Engineer: The target is a bacterial ADP-ribose diphosphatase, with this sequence: MAKLKKPEILATNTVAQSKLFTIESLDLRFSNGEERTYERMKPSGRHAVLIVPVTKQGDLLMVREYAAGTDRYELGFPKGLIDPGESAEQAAQRELKEEIGFGANSMVALKEVVLAPSYFSSGMTLFIAQELYPETLQGDEPEPLQLVRWPLLQADDLLTHLDFSEARSITALMLAQRYLAQVAK

The starting binder is this nanobody, numbered sequentially along its chain, as is the target: QWQLVESGGGLVQAGGSLRLSCTASGFTVSTEDLGWYRQTAGNEREWVALIFESGGTKYADSVKGRFTISRDNAKNTVYLQMNSLKPEDTAVYYCTADFAGGLDPGDRLYWGQGTPVTVSS

Predicted structure:
Amino acid sequence: MAKLKKPEILATNTVAQSKLFTIESLDLRFSNGEERTYERMKPSGRHAVLIVPVTKQGDLLMVREYAAGTDRYELGFPKGLIDPGESAEQAAQRELKEEIGFGANSMVALKEVVLAPSYFSSGMTLFIAQELYPETLQGDEPEPLQLVRWPLLQADDLLTHLDFSEARSITALMLAQRYLAQVAK
Amino acid sequence: QWQLVESGGGLVQAGGSLRLSCTASGFTVSTEDLGWYRQTAGNEREWVALIFESGGTKYADSVKGRFTISRDNAKNTVYLQMNSLKPEDTAVYYCTADFAGGLDPGDRLYWGQGTPVTVSS
């Protein structure tokens, strides 16, 4: 069975830059000698977390947040970047406290995911949070996030909801449901 | 249907100790998340301690190391042991069943009637 070999990066150049985004071109030589130029978002090295909070009563705690990319309020879960020096779990706890005013006595990593590996390297760790307790931290959001409580038993209605469209949030919901089904055994 | 009854409050000198009790009826404390809140005059209720169904516990920073929450399943009772009391601990203490943080404005929290604690200097 042939083993894959990564192409050699012959050169890396910045082809566009704004305050938030840097686009690079990569000149590549594949192991068969073929050469191509690909473009990608410059790797930032920062990863994110997303947290599915589940109450004792079986409700999901969700947020509505403005998303500039879709120019609308997306229904989703608390999420944010990992700060320098934090673990993913520490970031998950901090984001949960900042965005919904709760910490969690149980925070379990479900999966690391990538949004768009063809051109964007940033990963996200998905968590399920249980045994919630009140603790608020001051967040950076320009407006208060709207808190939405959604019964987990009505998750099928959520999956068809027009405001619930982000692939990583949908994946997190499904993995959280799978996790809860496994631990109930 | 669910009821919570607090007892054990009173007057105590700073540095002293009290143990509060909360007896439940209509449900079993071992299958719920329960906690203590307190309220000073003119302020909103403040969370103090929680005990989860799992047996895990959490405390507000202002009471860590001084207060201990526990439960006795045979007596269907939750306790708050309060040591090294300070005048700032003066409040009415309420036992509650845990919930999603009161997201519904009309949510009826399962509260007792409260037990007053006064810590004199």

Analyst: The structures, and every judgment of whether a substitution helps, harms or preserves binding, are computed rather than measured.

Engineer: What happens with F52Q and K58N, both in the binder's CDR2?

Analyst: The pair is expected to reduce affinity greatly. In the starting design, binder Phe52 rests against target Asn105, Glu131, Leu132 and Tyr133, while binder Lys58 lies along Asn105 and Tyr133. The mutant cannot be placed reliably on the target. Two polar amides probably offer too little of the nonpolar surface that a ring and a long lysine chain supply. The start remains the working design.

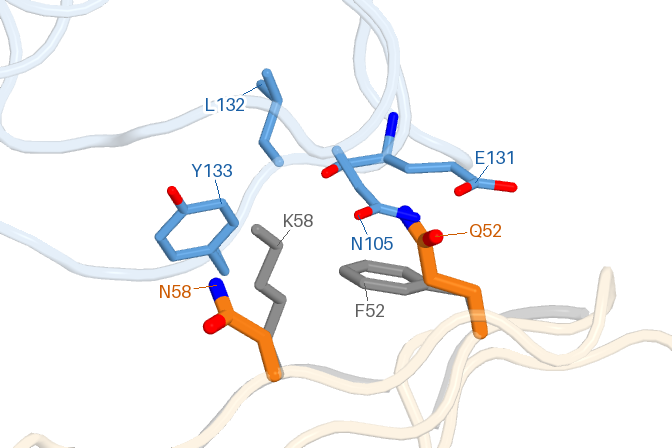
F52Q and K58N are overlaid on the earlier pose, with old side chains gray, new ones orange, and target Asn105, Glu131, Leu132 and Tyr133 blue. Only one of the repeated predictions is pictured each time, with dashes for its possible hydrogen bonds; only those that persist from model to model count as bonds in the text.

Engineer: And L50Y and K58W in CDR2, with L103D in CDR3?

Analyst: That mutant ranks far worse. Binder Leu50 and Lys58 originally meet target Tyr133, and binder Leu103 meets target Leu147. No dependable arrangement emerges afterward. Two bulky rings may crowd Tyr133, and aspartate is a poor partner for a leucine, but these effects cannot be separated.

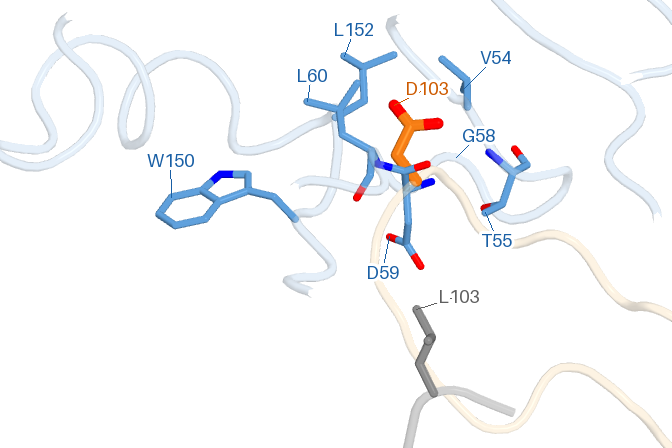
L103D is overlaid on the earlier pose, with target residues including Val54, Thr55, Asp59 and Trp150.

Engineer: What does A100H do by itself in CDR3?

Analyst: It is predicted to destabilize the complex severely. The methyl group of binder Ala100 sits against target Thr55, whereas histidine leaves the binder's position uncertain. A rigid ring may simply not fit there.

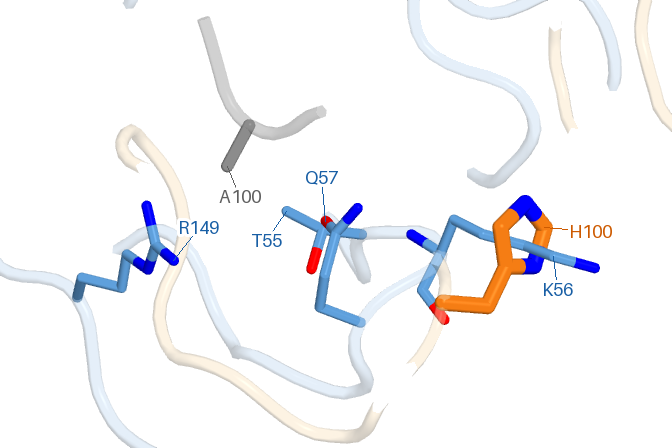
A100H is superimposed on the earlier pose beside target Thr55, Lys56, Gln57 and Arg149.

Engineer: How about D33G, L50N and G101E, one in each CDR?

Analyst: They bring a large predicted loss, with no trustworthy model of the complex. Beforehand, binder Asp33 lies against target Lys56, binder Leu50 against target Tyr133, and binder Gly101 grazes target Phe102. Removing an acid beside a lysine, making a nonpolar contact polar and enlarging a glycine could each contribute.

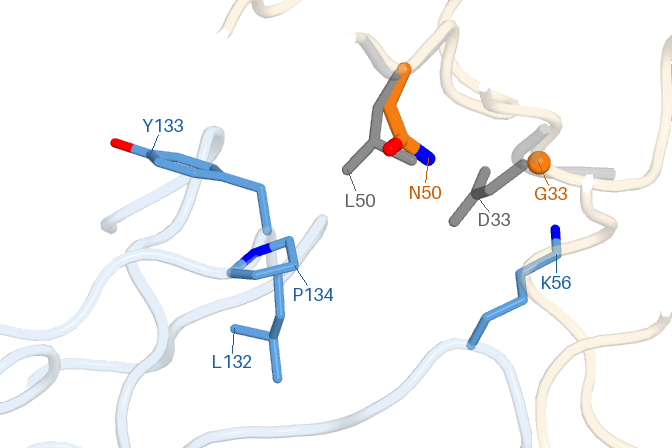
L50N and D33G are superimposed on the earlier pose with target Lys56, Leu132, Tyr133 and Pro134.

Engineer: What about G56S in CDR2 with A100D in CDR3?

Analyst: This mutant is expected to enhance affinity and becomes the working design. Binder Asp100 keeps alanine's contact with target Thr55, reaches Leu132 and hydrogen-bonds to the backbone of Lys56. Binder Ser56 only brushes target Asn105, as glycine does, and now Glu131. Elsewhere, binder Phe99 settles against target Tyr133, while binder Phe52 leaves Leu132 and Tyr133, and framework Trp47 stops packing against target Pro134. A carboxylate accepting a backbone hydrogen bond is a plausible benefit, though neither substitution is isolated.

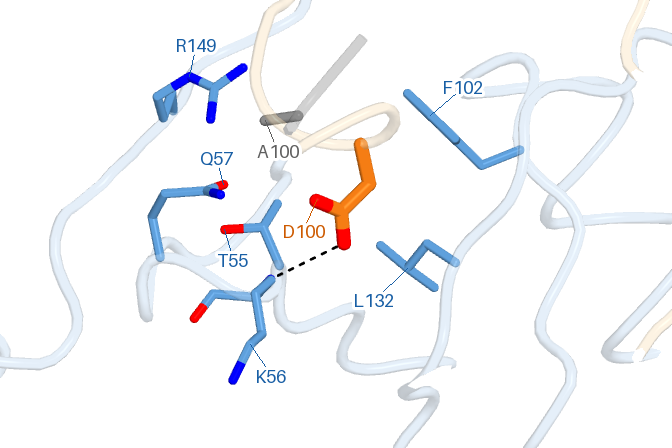
A100D is shown with target Thr55, Lys56, Gln57, Phe102, Leu132 and Arg149.

Engineer: How does K58F in CDR2 fare on that background?

Analyst: It ranks far worse. Binder Lys58 leans on target Tyr133, and although phenylalanine might seem a natural partner for tyrosine, the mutant has no convincing placement. The site may need lysine's flexibility or its charged tip.

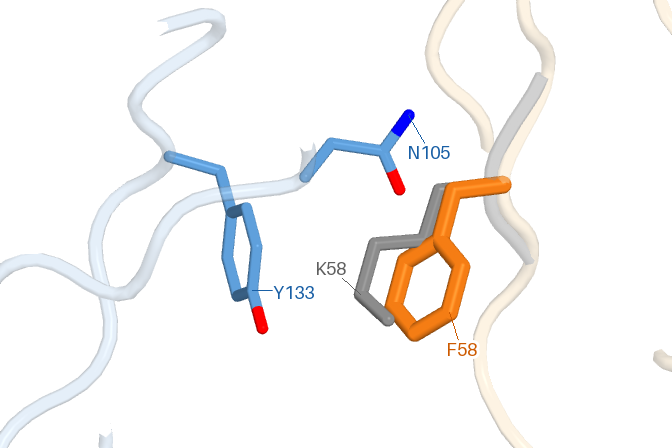
K58F is overlaid on the earlier pose beside target Asn105 and Tyr133.

Engineer: And E53W, in the same loop?

Analyst: Predicted affinity is about unchanged, so the working design keeps Glu53. Tryptophan still lies against target Lys56 but cannot form glutamate's salt bridge. Other contacts shift: binder Phe52 regains target Tyr133, and binder Trp47 trades a hydrogen bond to the target's Pro134 backbone for one to Glu135. The salt bridge appears replaceable, perhaps because packing compensates.

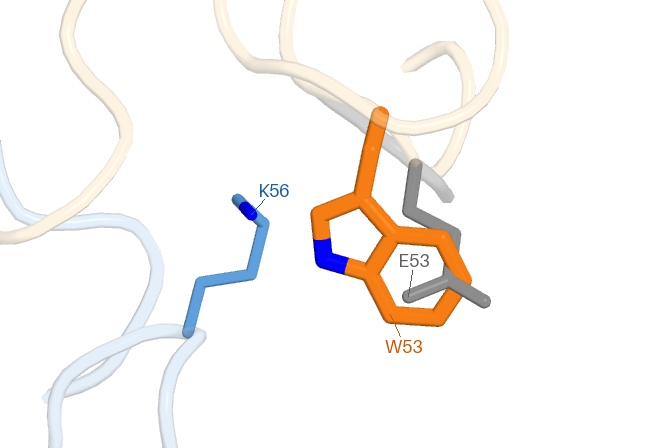
E53W is shown beside target Lys56.

Engineer: What does F99R do in CDR3?

Analyst: It ranks about the same and is not carried forward. Binder Phe99 covers target Tyr133 and Pro134, whereas Arg99 uses its backbone to hydrogen-bond with target Gln57. Binder Trp47 picks up packing against Pro134 and binder Lys58 bonds to Tyr133, while the binder's Asp98 and Asp100 lose hydrogen bonds. The exchanges seem to balance.

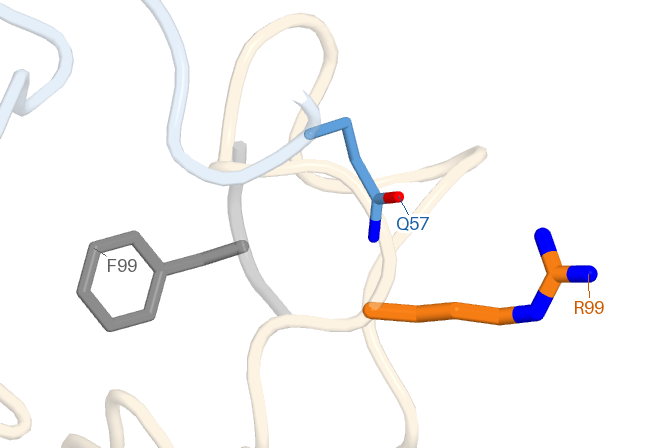
F99R appears with target Gln57, the old binder overlaid on the new pose.

Engineer: What about D100E, G102V and G106D, all in CDR3?

Analyst: Together they are predicted to stabilize the complex, and all three enter the working design. Binder Glu100 retains aspartate's contacts, adds packing against target Lys56 and Glu131, and hydrogen-bonds to the backbone of Leu132 too. Binder Val102 skims target Phe102 as well as Arg149, while position 106 makes no lasting contact before or after. Binder Phe52 also returns to target Tyr133. Glutamate's extra methylene may give useful reach, but the credit belongs to the set.

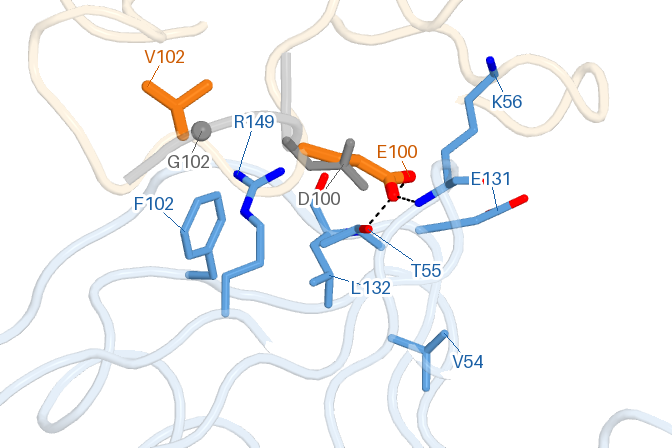
D100E and G102V are shown with target residues including Thr55, Lys56, Phe102, Glu131, Leu132 and Arg149.

Engineer: And G101S, also in CDR3?

Analyst: That is a predicted loss. The backbone of binder Gly101 hydrogen-bonds to target Arg149; serine loses that bond and merely grazes target Gln57. Glycine may allow a backbone shape that a side chain disfavors.

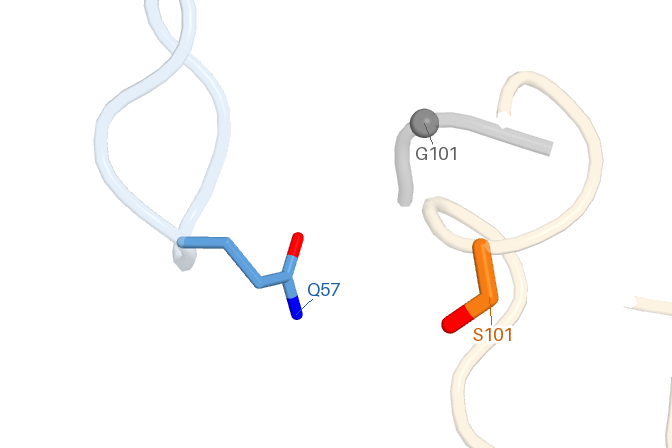
G101S appears with target Gln57, the old binder overlaid on the new pose.

Engineer: How does S54E in CDR2 fare?

Analyst: It is expected to reduce affinity sharply. Binder Ser54 hydrogen-bonds to target Glu131, and the mutant finds no reliable binding position. Replacing a small hydroxyl donor with a longer acid probably sets two negative charges against each other.

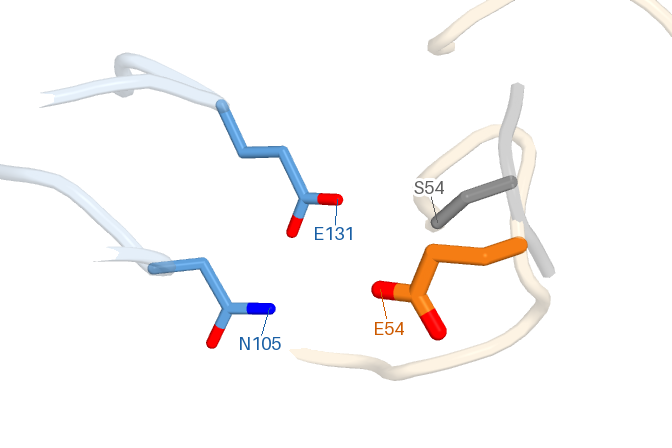
S54E is shown with target Asn105 and Glu131.

Engineer: What happens with E32Q in CDR1 and E100Y in CDR3?

Analyst: The mutant ranks far worse. Binder residue 32 only brushes target Lys56 in either form. Binder Tyr100 lies against target Thr55 and Gln57 but lacks glutamate's hydrogen bonds to the Lys56 and Leu132 backbones. Despite some new contacts elsewhere, binder Thr31 loses its bond to Lys56, and binder Trp47 and Phe52 leave target Tyr133. Alongside the histidine result, this suggests that rings suit position 100 poorly, although E32Q may contribute.

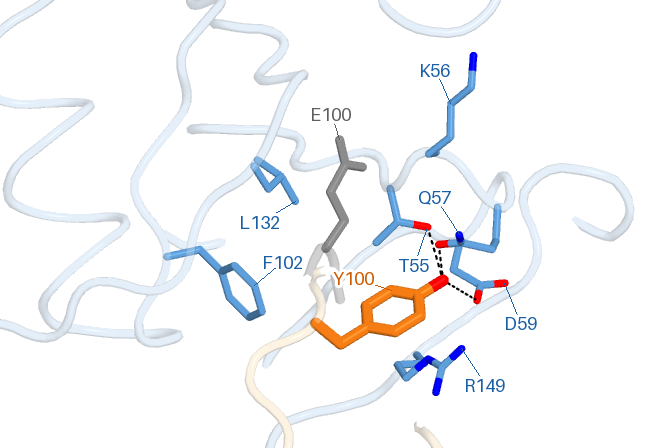
E100Y is shown with target residues including Thr55, Lys56, Gln57 and Leu132.

Engineer: And G101Y with D107S in CDR3?

Analyst: They are predicted to destabilize the complex. Binder Tyr101 rests on target Gln57, and binder Lys58 gains a hydrogen bond to target Tyr133, but glycine's backbone bond to target Arg149 disappears. Binder residue 107 has no persistent contact either way. As with serine at 101, losing the Arg149 bond is a likely cost.

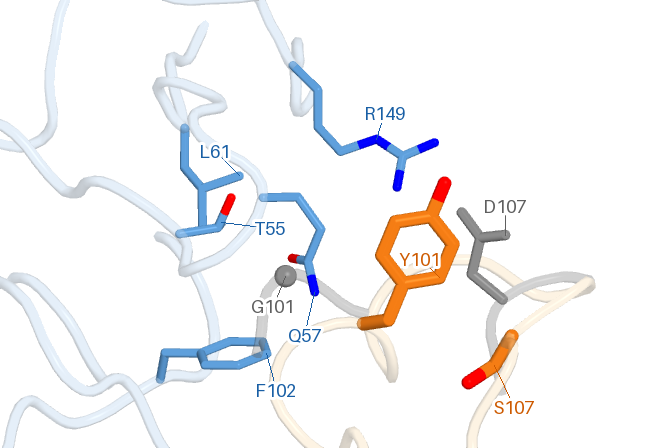
G101Y and D107S are shown with target Thr55, Gln57, Leu61, Phe102 and Arg149.

Engineer: What does V102P do in that loop?

Analyst: It gives a large predicted loss. Binder Val102 lightly touches target Phe102 and Arg149, and proline still skims Phe102, so the contacts do not explain it. Proline may restrict the loop's backbone unfavorably.

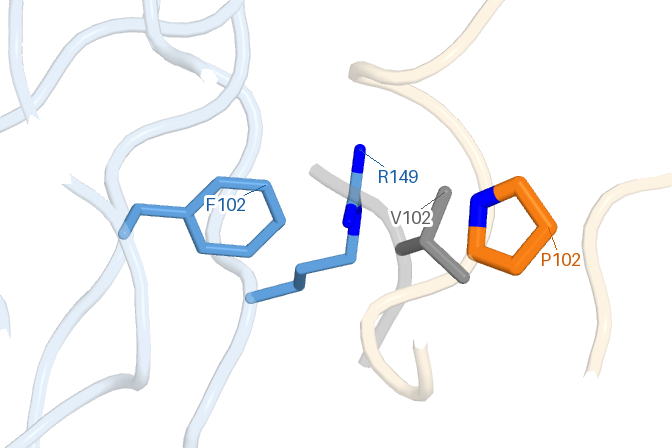
V102P is shown with target Phe102 and Arg149.

Engineer: How about T31D in CDR1 and F52E in CDR2?

Analyst: These are expected to reduce affinity greatly, and the mutant's placement is unresolved. Binder Thr31 ordinarily bonds through its backbone to target Lys56, while binder Phe52 covers target Asn105, Glu131 and Tyr133. Glutamate would remove the ring and bring an acid near Glu131. Both mutants lacking Phe52 fare badly, though each has a second substitution.

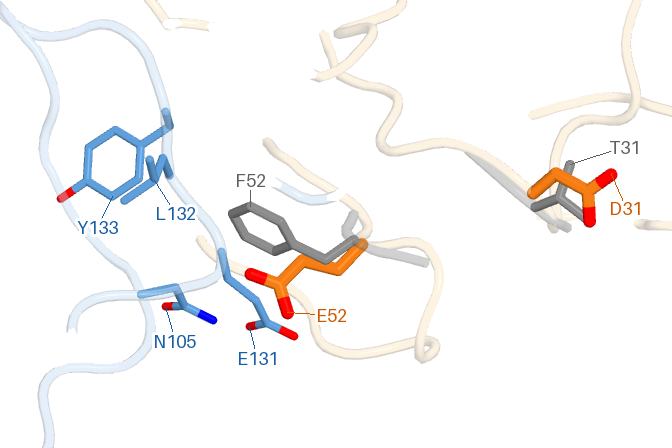
F52E and T31D are overlaid on the earlier pose with target Asn105, Glu131, Leu132 and Tyr133.

Engineer: And S56G in CDR2 with L109Y in CDR3?

Analyst: That combination ranks worse. Binder Leu109 sits against target Pro134, whereas tyrosine finds no steady partner. Binder Gly56 still grazes target Asn105 but loses serine's faint touch on Glu131. The missing nonpolar contact with proline could be the cause, but neither substitution is tested alone.

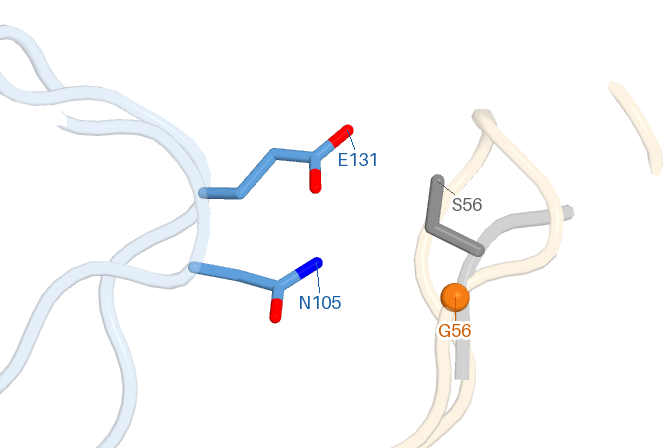
S56G is shown with target Asn105 and Glu131.

Engineer: What does D98I do in CDR3?

Analyst: It yields a predicted gain and joins the working design. Binder Asp98 hydrogen-bonds to target Gln57; isoleucine instead packs against target Tyr133 and Pro134, taking over from binder Phe99. A branched hydrocarbon plausibly suits those rings. In addition, binder Asp33 forms a salt bridge with target Lys56, binder Leu103 reaches target Val148, and binder Arg108 bonds to the backbone of target Ile100.

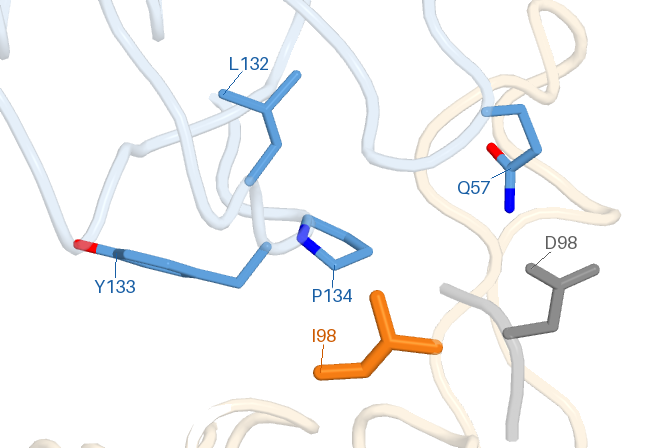
D98I is shown with target Gln57, Leu132, Tyr133 and Pro134.

Engineer: What about I98L with the neighboring F99S?

Analyst: The pair is predicted to destabilize the complex severely and is not kept. Binder Leu98 only skims target Leu132, Tyr133 and Pro134, while binder residue 99 grazes target Phe102 in either form. The binder also loses Asp33's salt bridge, Gly101's bond to target Arg149 and Leu103's contact with target Val148. Isoleucine's branching near the backbone may matter, or Phe99 may support the loop.

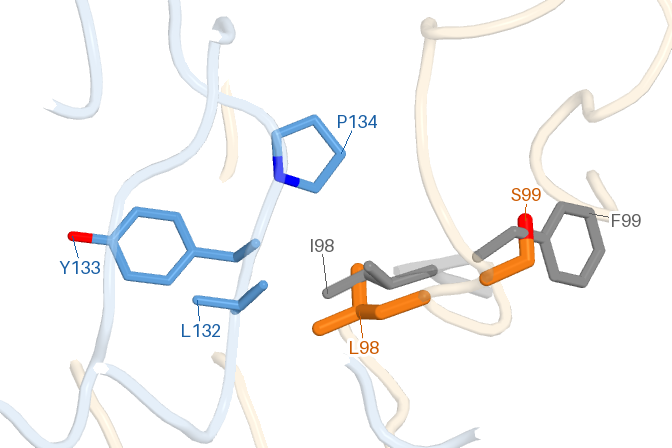
I98L and F99S are shown with target Leu132, Tyr133 and Pro134.

Engineer: Which design ranks best overall?

Analyst: The one carrying G56S, D98I, A100E, G102V and G106D. It ranks far better than the start, and its interface is predicted with moderate confidence. Its sequence is: QWQLVESGGGLVQAGGSLRLSCTASGFTVSTEDLGWYRQTAGNEREWVALIFESGSTKYADSVKGRFTISRDNAKNTVYLQMNSLKPEDTAVYYCTAIFEGVLDPDDRLYWGQGTPVTVSS

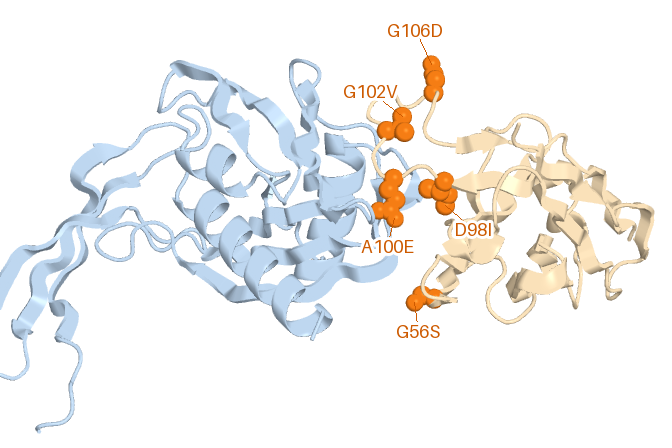
The whole final complex shows the target in pale blue, the binder in pale orange and side chains differing from the start as orange spheres.

Engineer: What does this target want from a binder?

Analyst: The predictions favor nonpolar cover over target Tyr133 and Pro134, supplied by binder Trp47, Leu50, Phe52, Ile98, Leu109 and the chain of Lys58. Single substitutions support Ile98 and Lys58 most directly. Binder Leu103 adds packing along target Leu147 to Arg149, and binder Arg108 bonds to the target backbone at Ile100 and Gly101.

Around target Lys56, they favor acids. Binder Glu32, Asp33 and Glu53 form salt bridges to it, though tryptophan serves about equally at 53, and binder Glu100 reaches its backbone. They also favor a small hydrogen-bond donor at binder position 54, facing target Glu131, and glycine at binder position 101, facing target Arg149.

On the binder, the predictions argue against rings at 58 or 100, glutamate at 54, side chains at 101 and proline at 102. Polar replacements for Leu50, Phe52 or Leu103 also look unfavorable, although that evidence comes only from combined substitutions.